The target's site poses a mixed chemical problem. One of its helices offers a greasy strip, A8, W9, L12 and M13, edged by charge: acidic E5 on one side, basic K11 and K14 on the other. Nearby, Y55 and the stretch from L57 to V61 add further nonpolar surface, along with backbone that can hydrogen-bond. A binder has to cover the grease without stranding the charges or the polar backbone.

The target is a transcriptional regulator from Gammaproteobacteria, and the sequence shown may be only one domain of it. Every structure and every verdict on binding below is computed, not measured, so whether any of these designs really binds is unknown.

Target sequence: MKPSEFKAWRKLMKLTQKEAASALGLKSRIIQYYEKGERNGEKFTIPKAIELACYALTLGVDQYSGPDVDKKKLKKK

The binder is an 84-residue miniprotein. Its helix 1 and helix 2 supply the contacts. The reference at each step is the best design so far, and it begins as this one.

Starting binder: MKDKDDIQEEFKGFVRVAQRFAEAIIGQLRASRSPRYRRQLKARLEALEEPLEEMLRQYGGQVDPEDVREVRALLARIRRARRS

Structure prediction before any mutation:
Amino acid sequence: MKPSEFKAWRKLMKLTQKEAASALGLKSRIIQYYEKGERNGEKFTIPKAIELACYALTLGVDQYSGPDVDKKKLKKK
Amino acid sequence: MKDKDDIQEEFKGFVRVAQRFAEAIIGQLRASRSPRYRRQLKARLEALEEPLEEMLRQYGGQVDPEDVREVRALLARIRRARRS
Repeated sequence: MKPSEFKAWRKLMKLTQKEAASALGLKSRIIQYYEKGERNGEKFTIPKAIELACYALTLGVDQYSGPDVDKKKLKKK
Repeated sequence: MKDKDDIQEEFKGFVRVAQRFAEAIIGQLRASRSPRYRRQLKARLEALEEPLEEMLRQYGGQVDPEDVREVRALLARIRRARRS
């Protein structure tokens, strides 16, 4: 995930950097580094886990407790 | 100052993210039968229209006509999906 793509995602979500940090469970400074692409002059990459978390937030998933297994089907068999 | 090639690349990048954003929502909308969740997904699709219309307004005259057509097609797809 590129810095420009993260910024585009945040704007499409209509989130401020502070709100995006809260939604992702991160500090606002980390969001600033993601969108800049660097920290103290060194490349700062967006982790795969954060990219996937952005996808989950797009779908309205802000907490996750594991897969939703169909227990009725499992119990019948 | 950004030149035309930089504006073109930024426009394409934003549209690509918006397409993936909309595709994810539309796919989930087709898969879900929950009225509450479907309402949430439709509201999120509606929220995409303003940023896309602003991109057309701000940059539409500065990018290739094909890229403008892609944004208009995406807007049409979003509007159709909201009615589903």

## Step 1: V17I + A18W

Both swaps sit on the binder's helix 1. In the reference, V17 lies against the target's E5, A8 and L12, and A18 touches L12. Isoleucine adds a little bulk, tryptophan a great deal.

Predicted affinity decreases sharply relative to the reference, which stays as it was. The model finds no reliable placement for the variant, so there are no new contacts to read. A likely reason is that the added bulk doesn't fit, though the pair can't say which swap matters more.

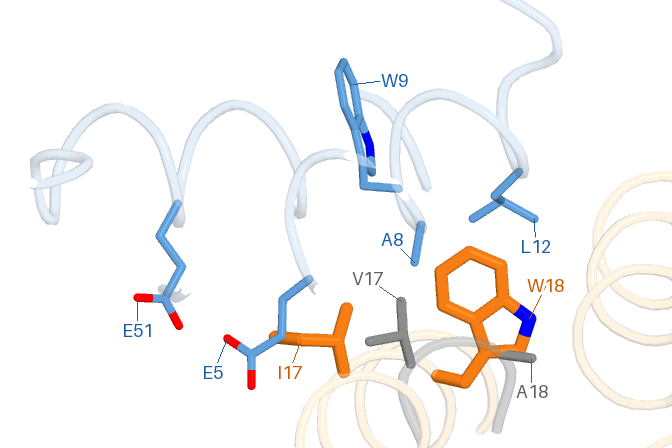
Close-up of V17I + A18W near the target's E5, A8, W9 and L12, with the old side chains gray, the new ones orange and the target's residues blue. In every panel, a dashed line is a polar contact in that particular model; the discussion ignores those that don't recur across predictions.

## Step 2: L41Y + R44Q

These swaps are on helix 2. L41 only grazes the target's L59. R44 rests on M13, and its side chain hydrogen-bonds to the backbone of L57 and T58. Glutamine keeps polarity but loses the positive charge.

The L41Y + R44Q pair severely compromises predicted affinity for the target, and neither swap is kept. Again the modelled pose is unreliable. Losing arginine's reach and charge may contribute, but tyrosine at 41 arrives at the same time and could be equally to blame.

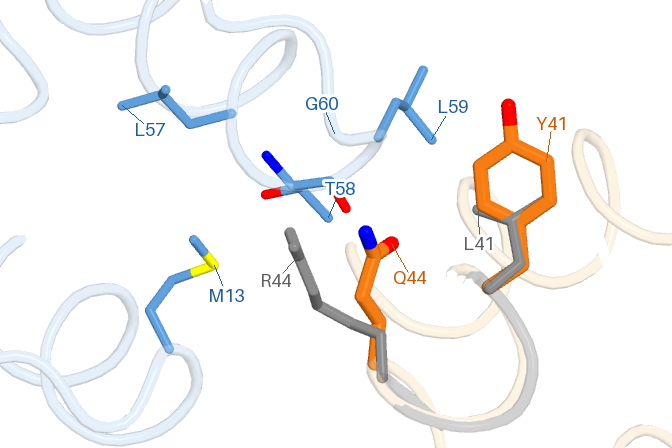
Close-up of L41Y + R44Q, laid onto the earlier design's pose, with the target's M13, L57, T58, L59 and G60.

## Step 3: F14I + P51I

F14, on helix 1, covers the target's A8 and L12. P51, on helix 2, makes only slight contact with L12 and K14. Both become isoleucine, so position 14 trades an aromatic ring for a smaller, branched side chain.

This is probably a much worse binder, by prediction, and the reference stands. No trustworthy pose emerges. Isoleucine may fill the space over A8 and L12 less well than phenylalanine, but P51I clouds that reading.

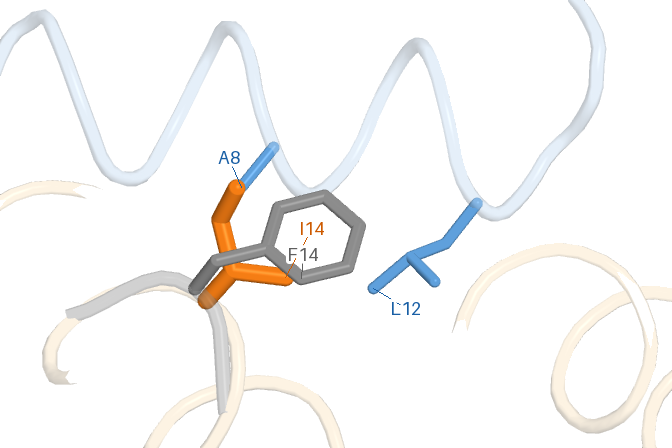
Close-up of F14I, laid onto the earlier design's pose, with the target's A8 and L12.

## Step 4: G13T

G13 is on helix 1, beside the contact surface, and has no steady contact with the target. Threonine gives this position a small side chain with both a methyl and a hydroxyl group.

The binder with G13T is predicted to bind the target far more avidly than the reference, and it becomes the new reference. T13 now touches the target's S4 and E5, and V17 reaches W9 as well. Because the swap is alone, the gain belongs to it. Threonine probably helps by putting a small, partly polar side chain beside polar neighbors; glycine is also a poor helix former, so a steadier helix may contribute.

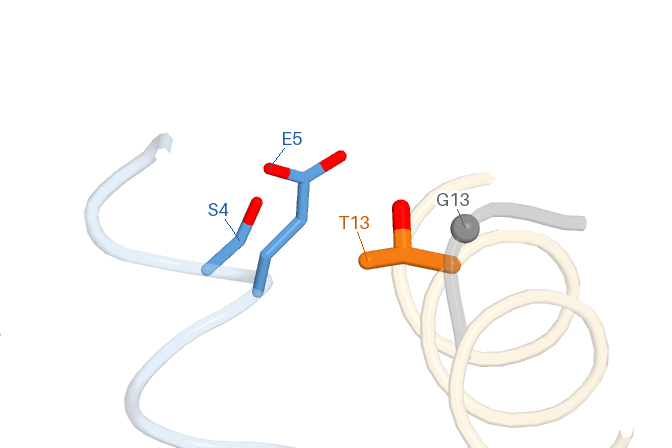
Close-up of G13T with the target's S4 and E5.

## Step 5: V17A + F21M

V17 now lies against the target's E5, A8, W9 and L12. F21, one helical turn along, meets W9, L12, M13 and T58. The first swap trims a side chain, and the second replaces a rigid ring with a flexible chain.

Predicted affinity increases relative to the reference, so A17 and M21 are both carried forward. M21 keeps all four of F21's neighbors, while A17 merely brushes A8 and L12. The salt bridge between the binder's R16 and the target's E5 also disappears. The contacts don't explain the gain, and the two swaps can't be separated here.

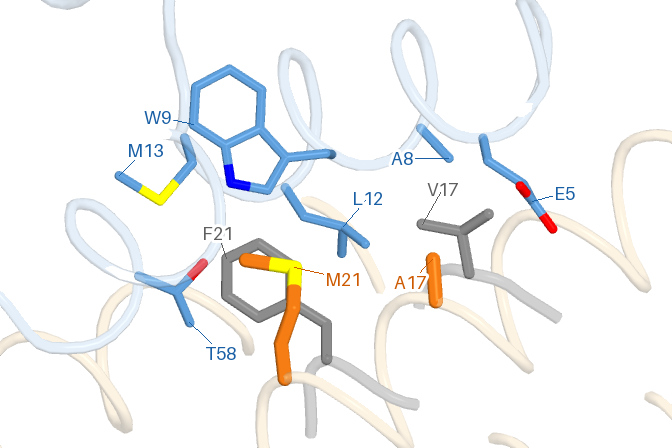
Close-up of V17A + F21M with the target's E5, A8, W9, L12, M13 and T58.

## Step 6: F14Y + R20M

F14 still covers the target's A8 and L12. Tyrosine keeps the ring and adds a hydroxyl. R20, also on helix 1, has no steady contact with the target, and methionine there removes a charge.

The F14Y + R20M pair compromises predicted affinity for the target, and the reference is unchanged. Y14 sits against A8 and K11 but no longer against L12, while M20 still touches nothing steadily. R44 gains a side-chain hydrogen bond to the backbone of T58, evidently not enough to compensate. The polar hydroxyl may suit this greasy spot poorly, though R20M isn't ruled out.

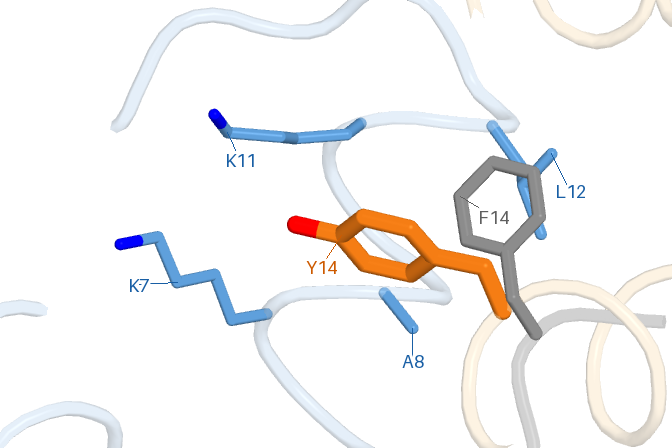
Close-up of F14Y with the target's K7, A8, K11 and L12.

## Step 7: A17V + Q28H

A17 makes only light contact with the target's A8 and L12, and the swap returns valine to this position. Q28, farther along helix 1, skims L59. Histidine puts an aromatic ring there.

This is probably a better binder, according to the prediction, and both swaps enter the reference. V17 regains E5, A8, W9 and L12, H28 settles against L59, and the salt bridge from R16 to E5 returns. Fuller nonpolar cover is a plausible reason, with the credit shared between the two.

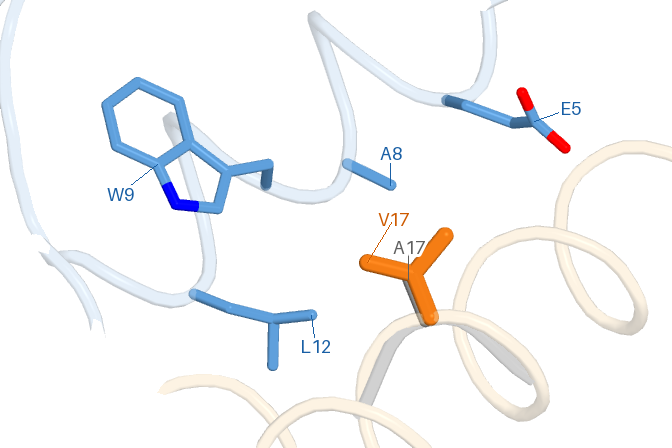
Close-up of A17V with the target's E5, A8, W9 and L12.

## Step 8: L52D

L52, on helix 2, rests against the target's L12. Aspartate replaces a greasy side chain with a smaller, charged one.

The binder with L52D is predicted to bind the target about as avidly as the reference, which is retained. D52 has only a passing contact with L12. Position 52 is probably peripheral enough that its nonpolar contact isn't essential.

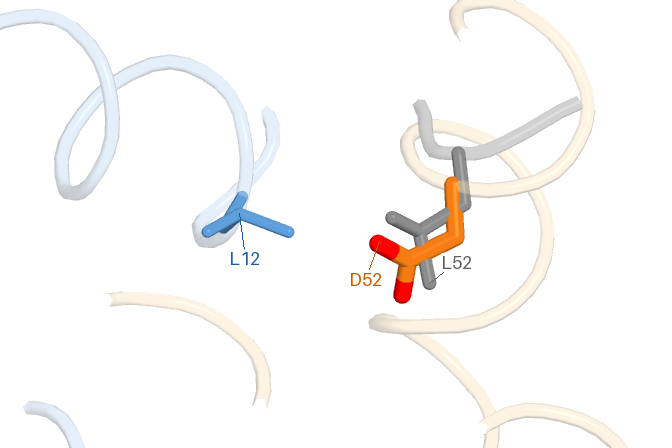
Close-up of L52D with the target's L12.

## Step 9: A24I + R44W

A24, on helix 1, lies against the target's Y55. R44, on helix 2, lies against M13. One swap enlarges a small nonpolar residue, and the other exchanges a long cation for a large aromatic.

Predicted affinity decreases greatly relative to the reference, and neither swap is kept. I24 touches both Y55 and L59, and W44 moves to L59 and G60, leaving M13. Y37 loses its side-chain hydrogen bond to the backbone of L59. More nonpolar contact thus doesn't mean better predicted binding; the added bulk may disturb the fit, but which swap does so is open.

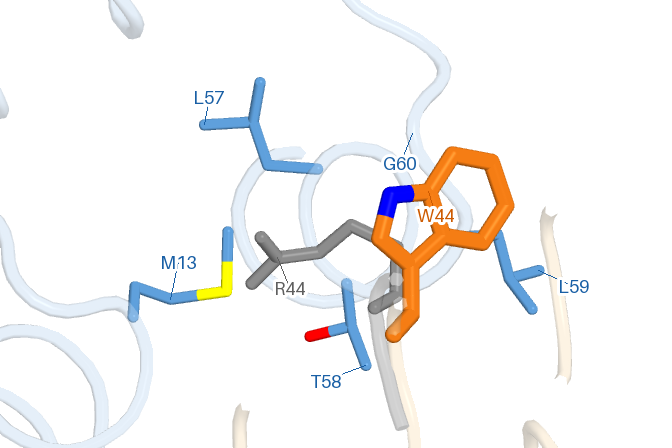
Close-up of R44W with the target's M13, L57, T58, L59 and G60.

## Step 10: F14V + L52E

F14 covers the target's A8 and L12, and L52 touches L12. Valine is much smaller than phenylalanine, while glutamate brings a negative charge to position 52.

The F14V + L52E pair compromises predicted affinity for the target, so the reference remains. V14 keeps L12 but loses A8, and E52 hardly meets L12. Since L52D alone costs little, the shortened side chain at 14 is a reasonable suspect, although glutamate isn't aspartate and the pair doesn't settle it.

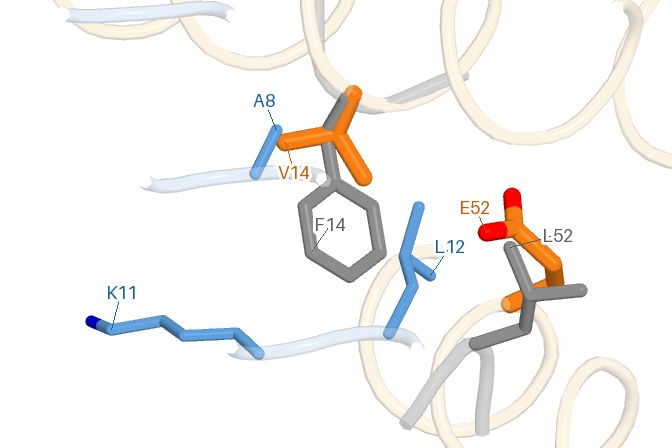
Close-up of F14V + L52E with the target's A8, K11 and L12.

## Step 11: I25M + E50D

I25, on helix 1, sits against the target's T58. E50, on helix 2, forms a salt bridge with K14. Both swaps are conservative: nonpolar for nonpolar, acid for acid.

This is probably a neutral change, as predicted, and the reference isn't updated. M25 still meets T58, D50 still pairs with K14, and R44 gains a side-chain hydrogen bond to the backbone of L57. Keeping the character of both side chains probably keeps the binding.

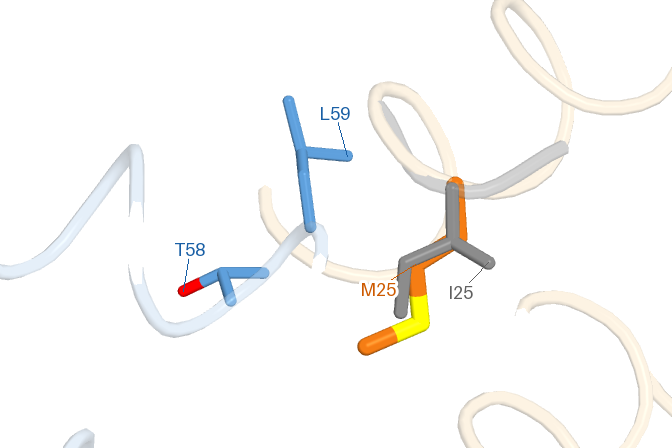
Close-up of I25M with the target's T58 and L59.

## Step 12: R16M + A18G

R16 forms a salt bridge with the target's E5, and A18 touches L12. Methionine gives up the charge, and glycine gives up the last bit of side chain.

The binder with R16M + A18G is predicted to bind about as avidly as the reference, which stays in place. M16 still lies along E5, and G18 just reaches L12. Y37 loses its bond to the backbone of L59, while H28 gains a hydrogen bond to Y55 and R44 one to the backbone of T58. These gains may offset the losses.

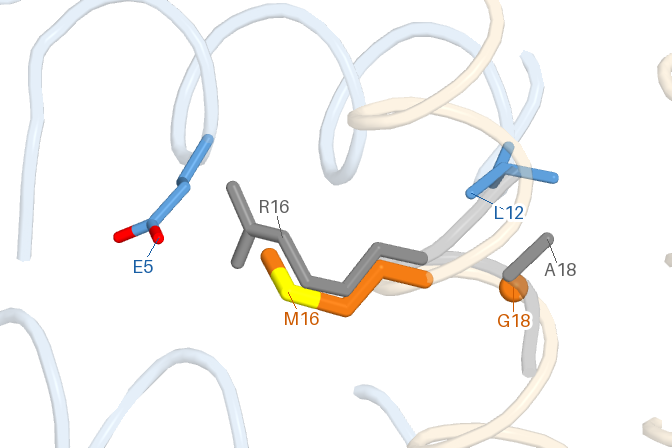
Close-up of R16M + A18G with the target's E5 and L12.

## Step 13: F14M + Y37E

F14 covers the target's A8 and L12. Y37, on helix 2, uses its side chain to hydrogen-bond to the backbone of L59. Methionine is nonpolar, unbranched and flexible; glutamate is charged.

Predicted affinity increases relative to the reference, and M14 and E37 are both carried forward. M14 touches A8, K11 and L12, while E37 has no steady contact. Elsewhere, the binder's E10 pairs with K11, H28 hydrogen-bonds to Y55, and Q40's side chain bonds to the backbone of G60. Methionine's flexibility may let it follow the surface, but the two swaps share the credit.

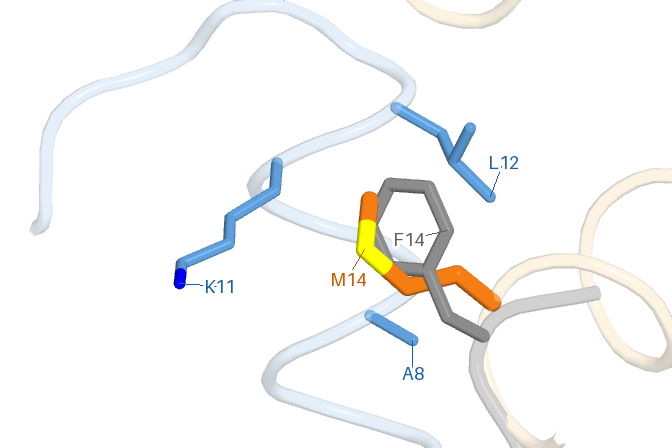
Close-up of F14M with the target's A8, K11 and L12.

## Step 14: P51A + E66G

P51, on helix 2, now lies against the target's L12 and K14. E66, on helix 3, has no steady contact with the target. Both swaps make the side chain smaller.

The P51A + E66G pair spares predicted affinity for the target, and the reference is kept. A51 holds both L12 and K14, and G66 remains out of contact. The salt bridge from R16 to E5 is lost without visible cost. Alanine is probably nonpolar enough to serve at 51.

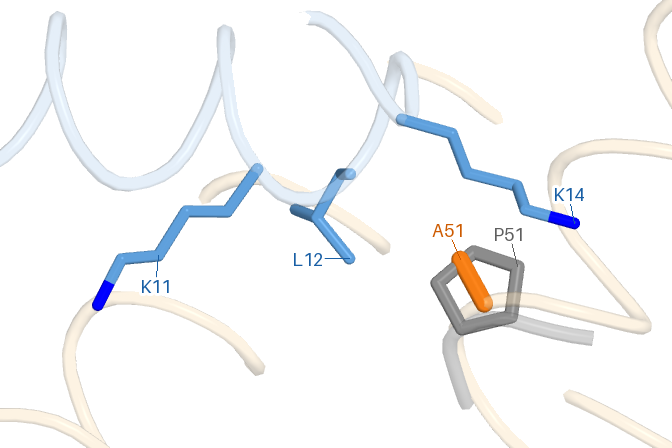
Close-up of P51A with the target's K11, L12 and K14.

## Step 15: E23A + P51A

P51 has the same neighbors, L12 and K14. E23, on helix 1, has no steady contact with the target, and alanine there removes a negative charge.

This is probably a neutral change, by prediction, so neither swap is adopted. A51 again keeps L12 and K14, A23 stays clear of the target, and the bridge from R16 to E5 is again missing. A charge that touches nothing is likely to matter little.

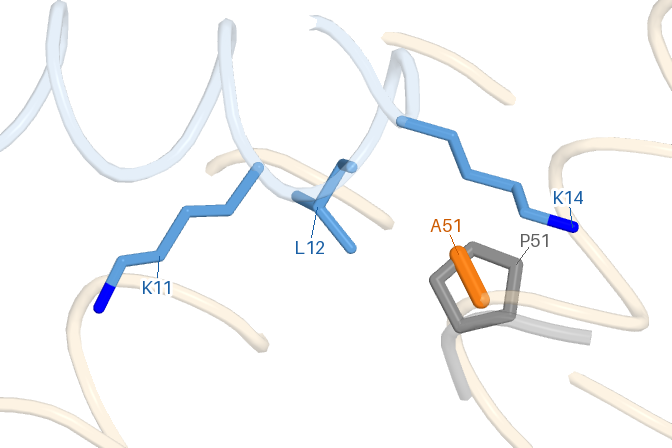
Close-up of P51A, from the step that also carries E23A, with the target's K11, L12 and K14.

## Step 16: M21I

M21 meets the target's W9, L12, M13 and T58. Isoleucine is also nonpolar, but it is branched and shorter in reach.

The binder with M21I is predicted to bind the target far less avidly than the reference, which keeps M21. I21 still touches W9, L12 and T58 but loses M13, and the bridge from R16 to E5 goes too. This swap is alone, so the large loss is its own. Reach and flexibility, not just greasiness, seem to count here.

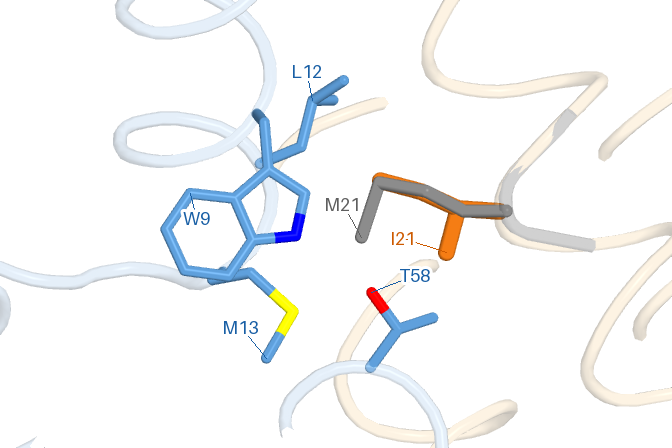
Close-up of M21I with the target's W9, L12, M13 and T58.

## Step 17: R44K + E70A

R44 now lies against the target's M13, T58, L59 and G60, and its side chain hydrogen-bonds to the backbone of T58. Lysine keeps the positive charge. E70, on helix 3, has no steady contact with the target.

Predicted affinity is matched to the reference, which is left alone. K44 touches only G60, and A70 touches nothing steadily. The binder's K2 also comes near K11, a pairing of like charges. The lost contacts would suggest a penalty that the prediction doesn't show; the retained positive charge may help.

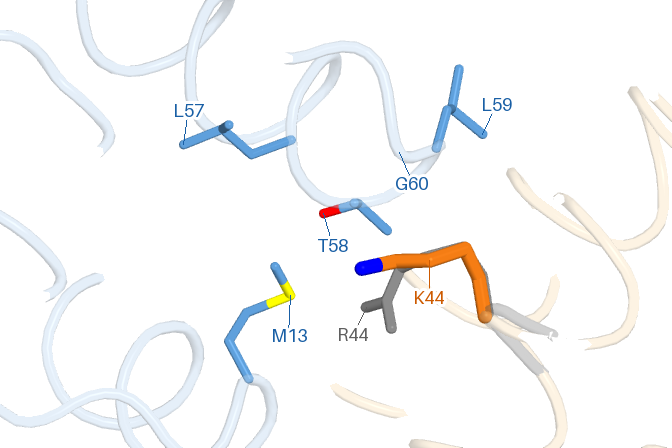
Close-up of R44K with the target's M13, L57, T58, L59 and G60.

## Step 18: K12R + P51A

K12, on helix 1, has no steady contact with the target, and arginine preserves its charge. P51 rests on L12 and K14 as before.

The K12R + P51A pair spares predicted affinity for the target, and the reference doesn't change. R12 makes no steady contact, A51 keeps both neighbors, and the bridge from R16 to E5 drops out. Like replacing like, away from the target, probably changes little.

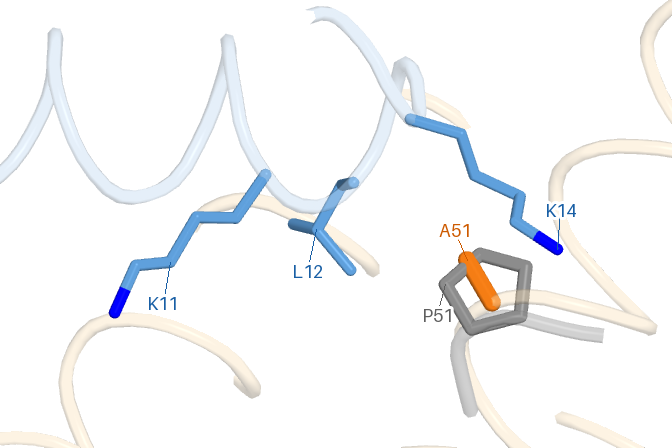
Close-up of P51A, from the step that also carries K12R, with the target's K11, L12 and K14.

## Step 19: P51A

Here the swap at 51 stands alone. P51 lies against the target's L12 and K14, and alanine is smaller but still nonpolar.

The binder with P51A is predicted to bind the target as avidly as the reference, which therefore stays. A51 touches the same two residues, which probably explains the tie.

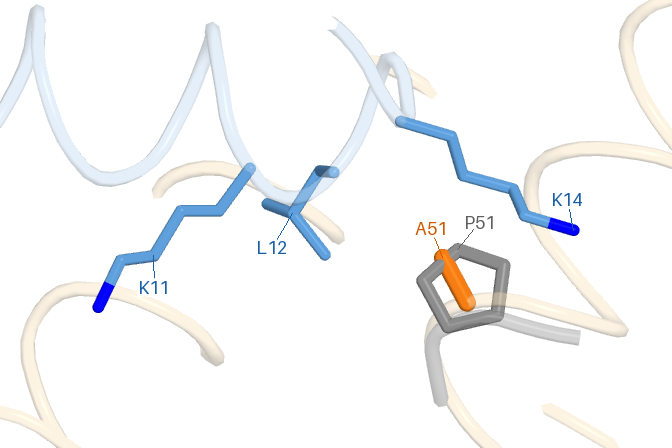
Close-up of P51A as a single swap, with the target's K11, L12 and K14.

## The best design and what the target wants

The overall best is the reference set at step 13. It differs from the start by G13T, F14M, F21M, Q28H and Y37E, with valine back at 17, and its predicted affinity is far better than the starting design's.

Best binder: MKDKDDIQEEFKTMVRVAQRMAEAIIGHLRASRSPRERRQLKARLEALEEPLEEMLRQYGGQVDPEDVREVRALLARIRRARRS

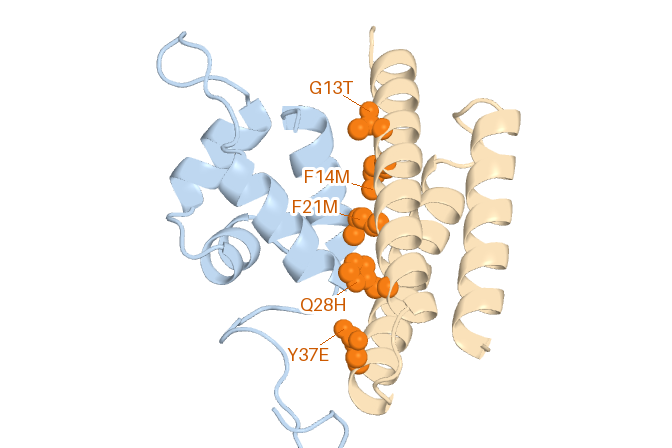
The whole final complex, target pale blue and binder pale orange, with the side chains that differ from the start as orange spheres.

The predictions favor a binder whose helix 1 lays flexible or compact nonpolar side chains along the target's A8, W9, L12 and M13. Position 21 gives the clearest lesson: methionine serves well, and isoleucine alone costs a great deal. Position 14 also seems to favor methionine, while isoleucine, valine and tyrosine all appear in weaker variants, though always with a partner swap. Valine suits 17, and 18 is best kept small, since tryptophan appears only in a failing pair and glycine in a neutral one.

At the polar edge, threonine at 13, beside S4 and E5, is the best-supported single gain. Histidine at 28 goes with improvement near Y55 and L59, but isn't isolated. A positive charge at 44 looks worthwhile: lysine is tolerated, whereas glutamine and tryptophan appear only in much weaker pairs. Acidic residues facing K11 and K14 make sensible partners, and aspartate can stand in for glutamate at 50.

Other positions are forgiving. Alanine replaces proline at 51 without predicted cost, aspartate is tolerated at 52, and the salt bridge from R16 to E5 comes and goes with little effect. What the predictions advise against is branched or shortened side chains at the greasy core, and bulk added merely to gain contact.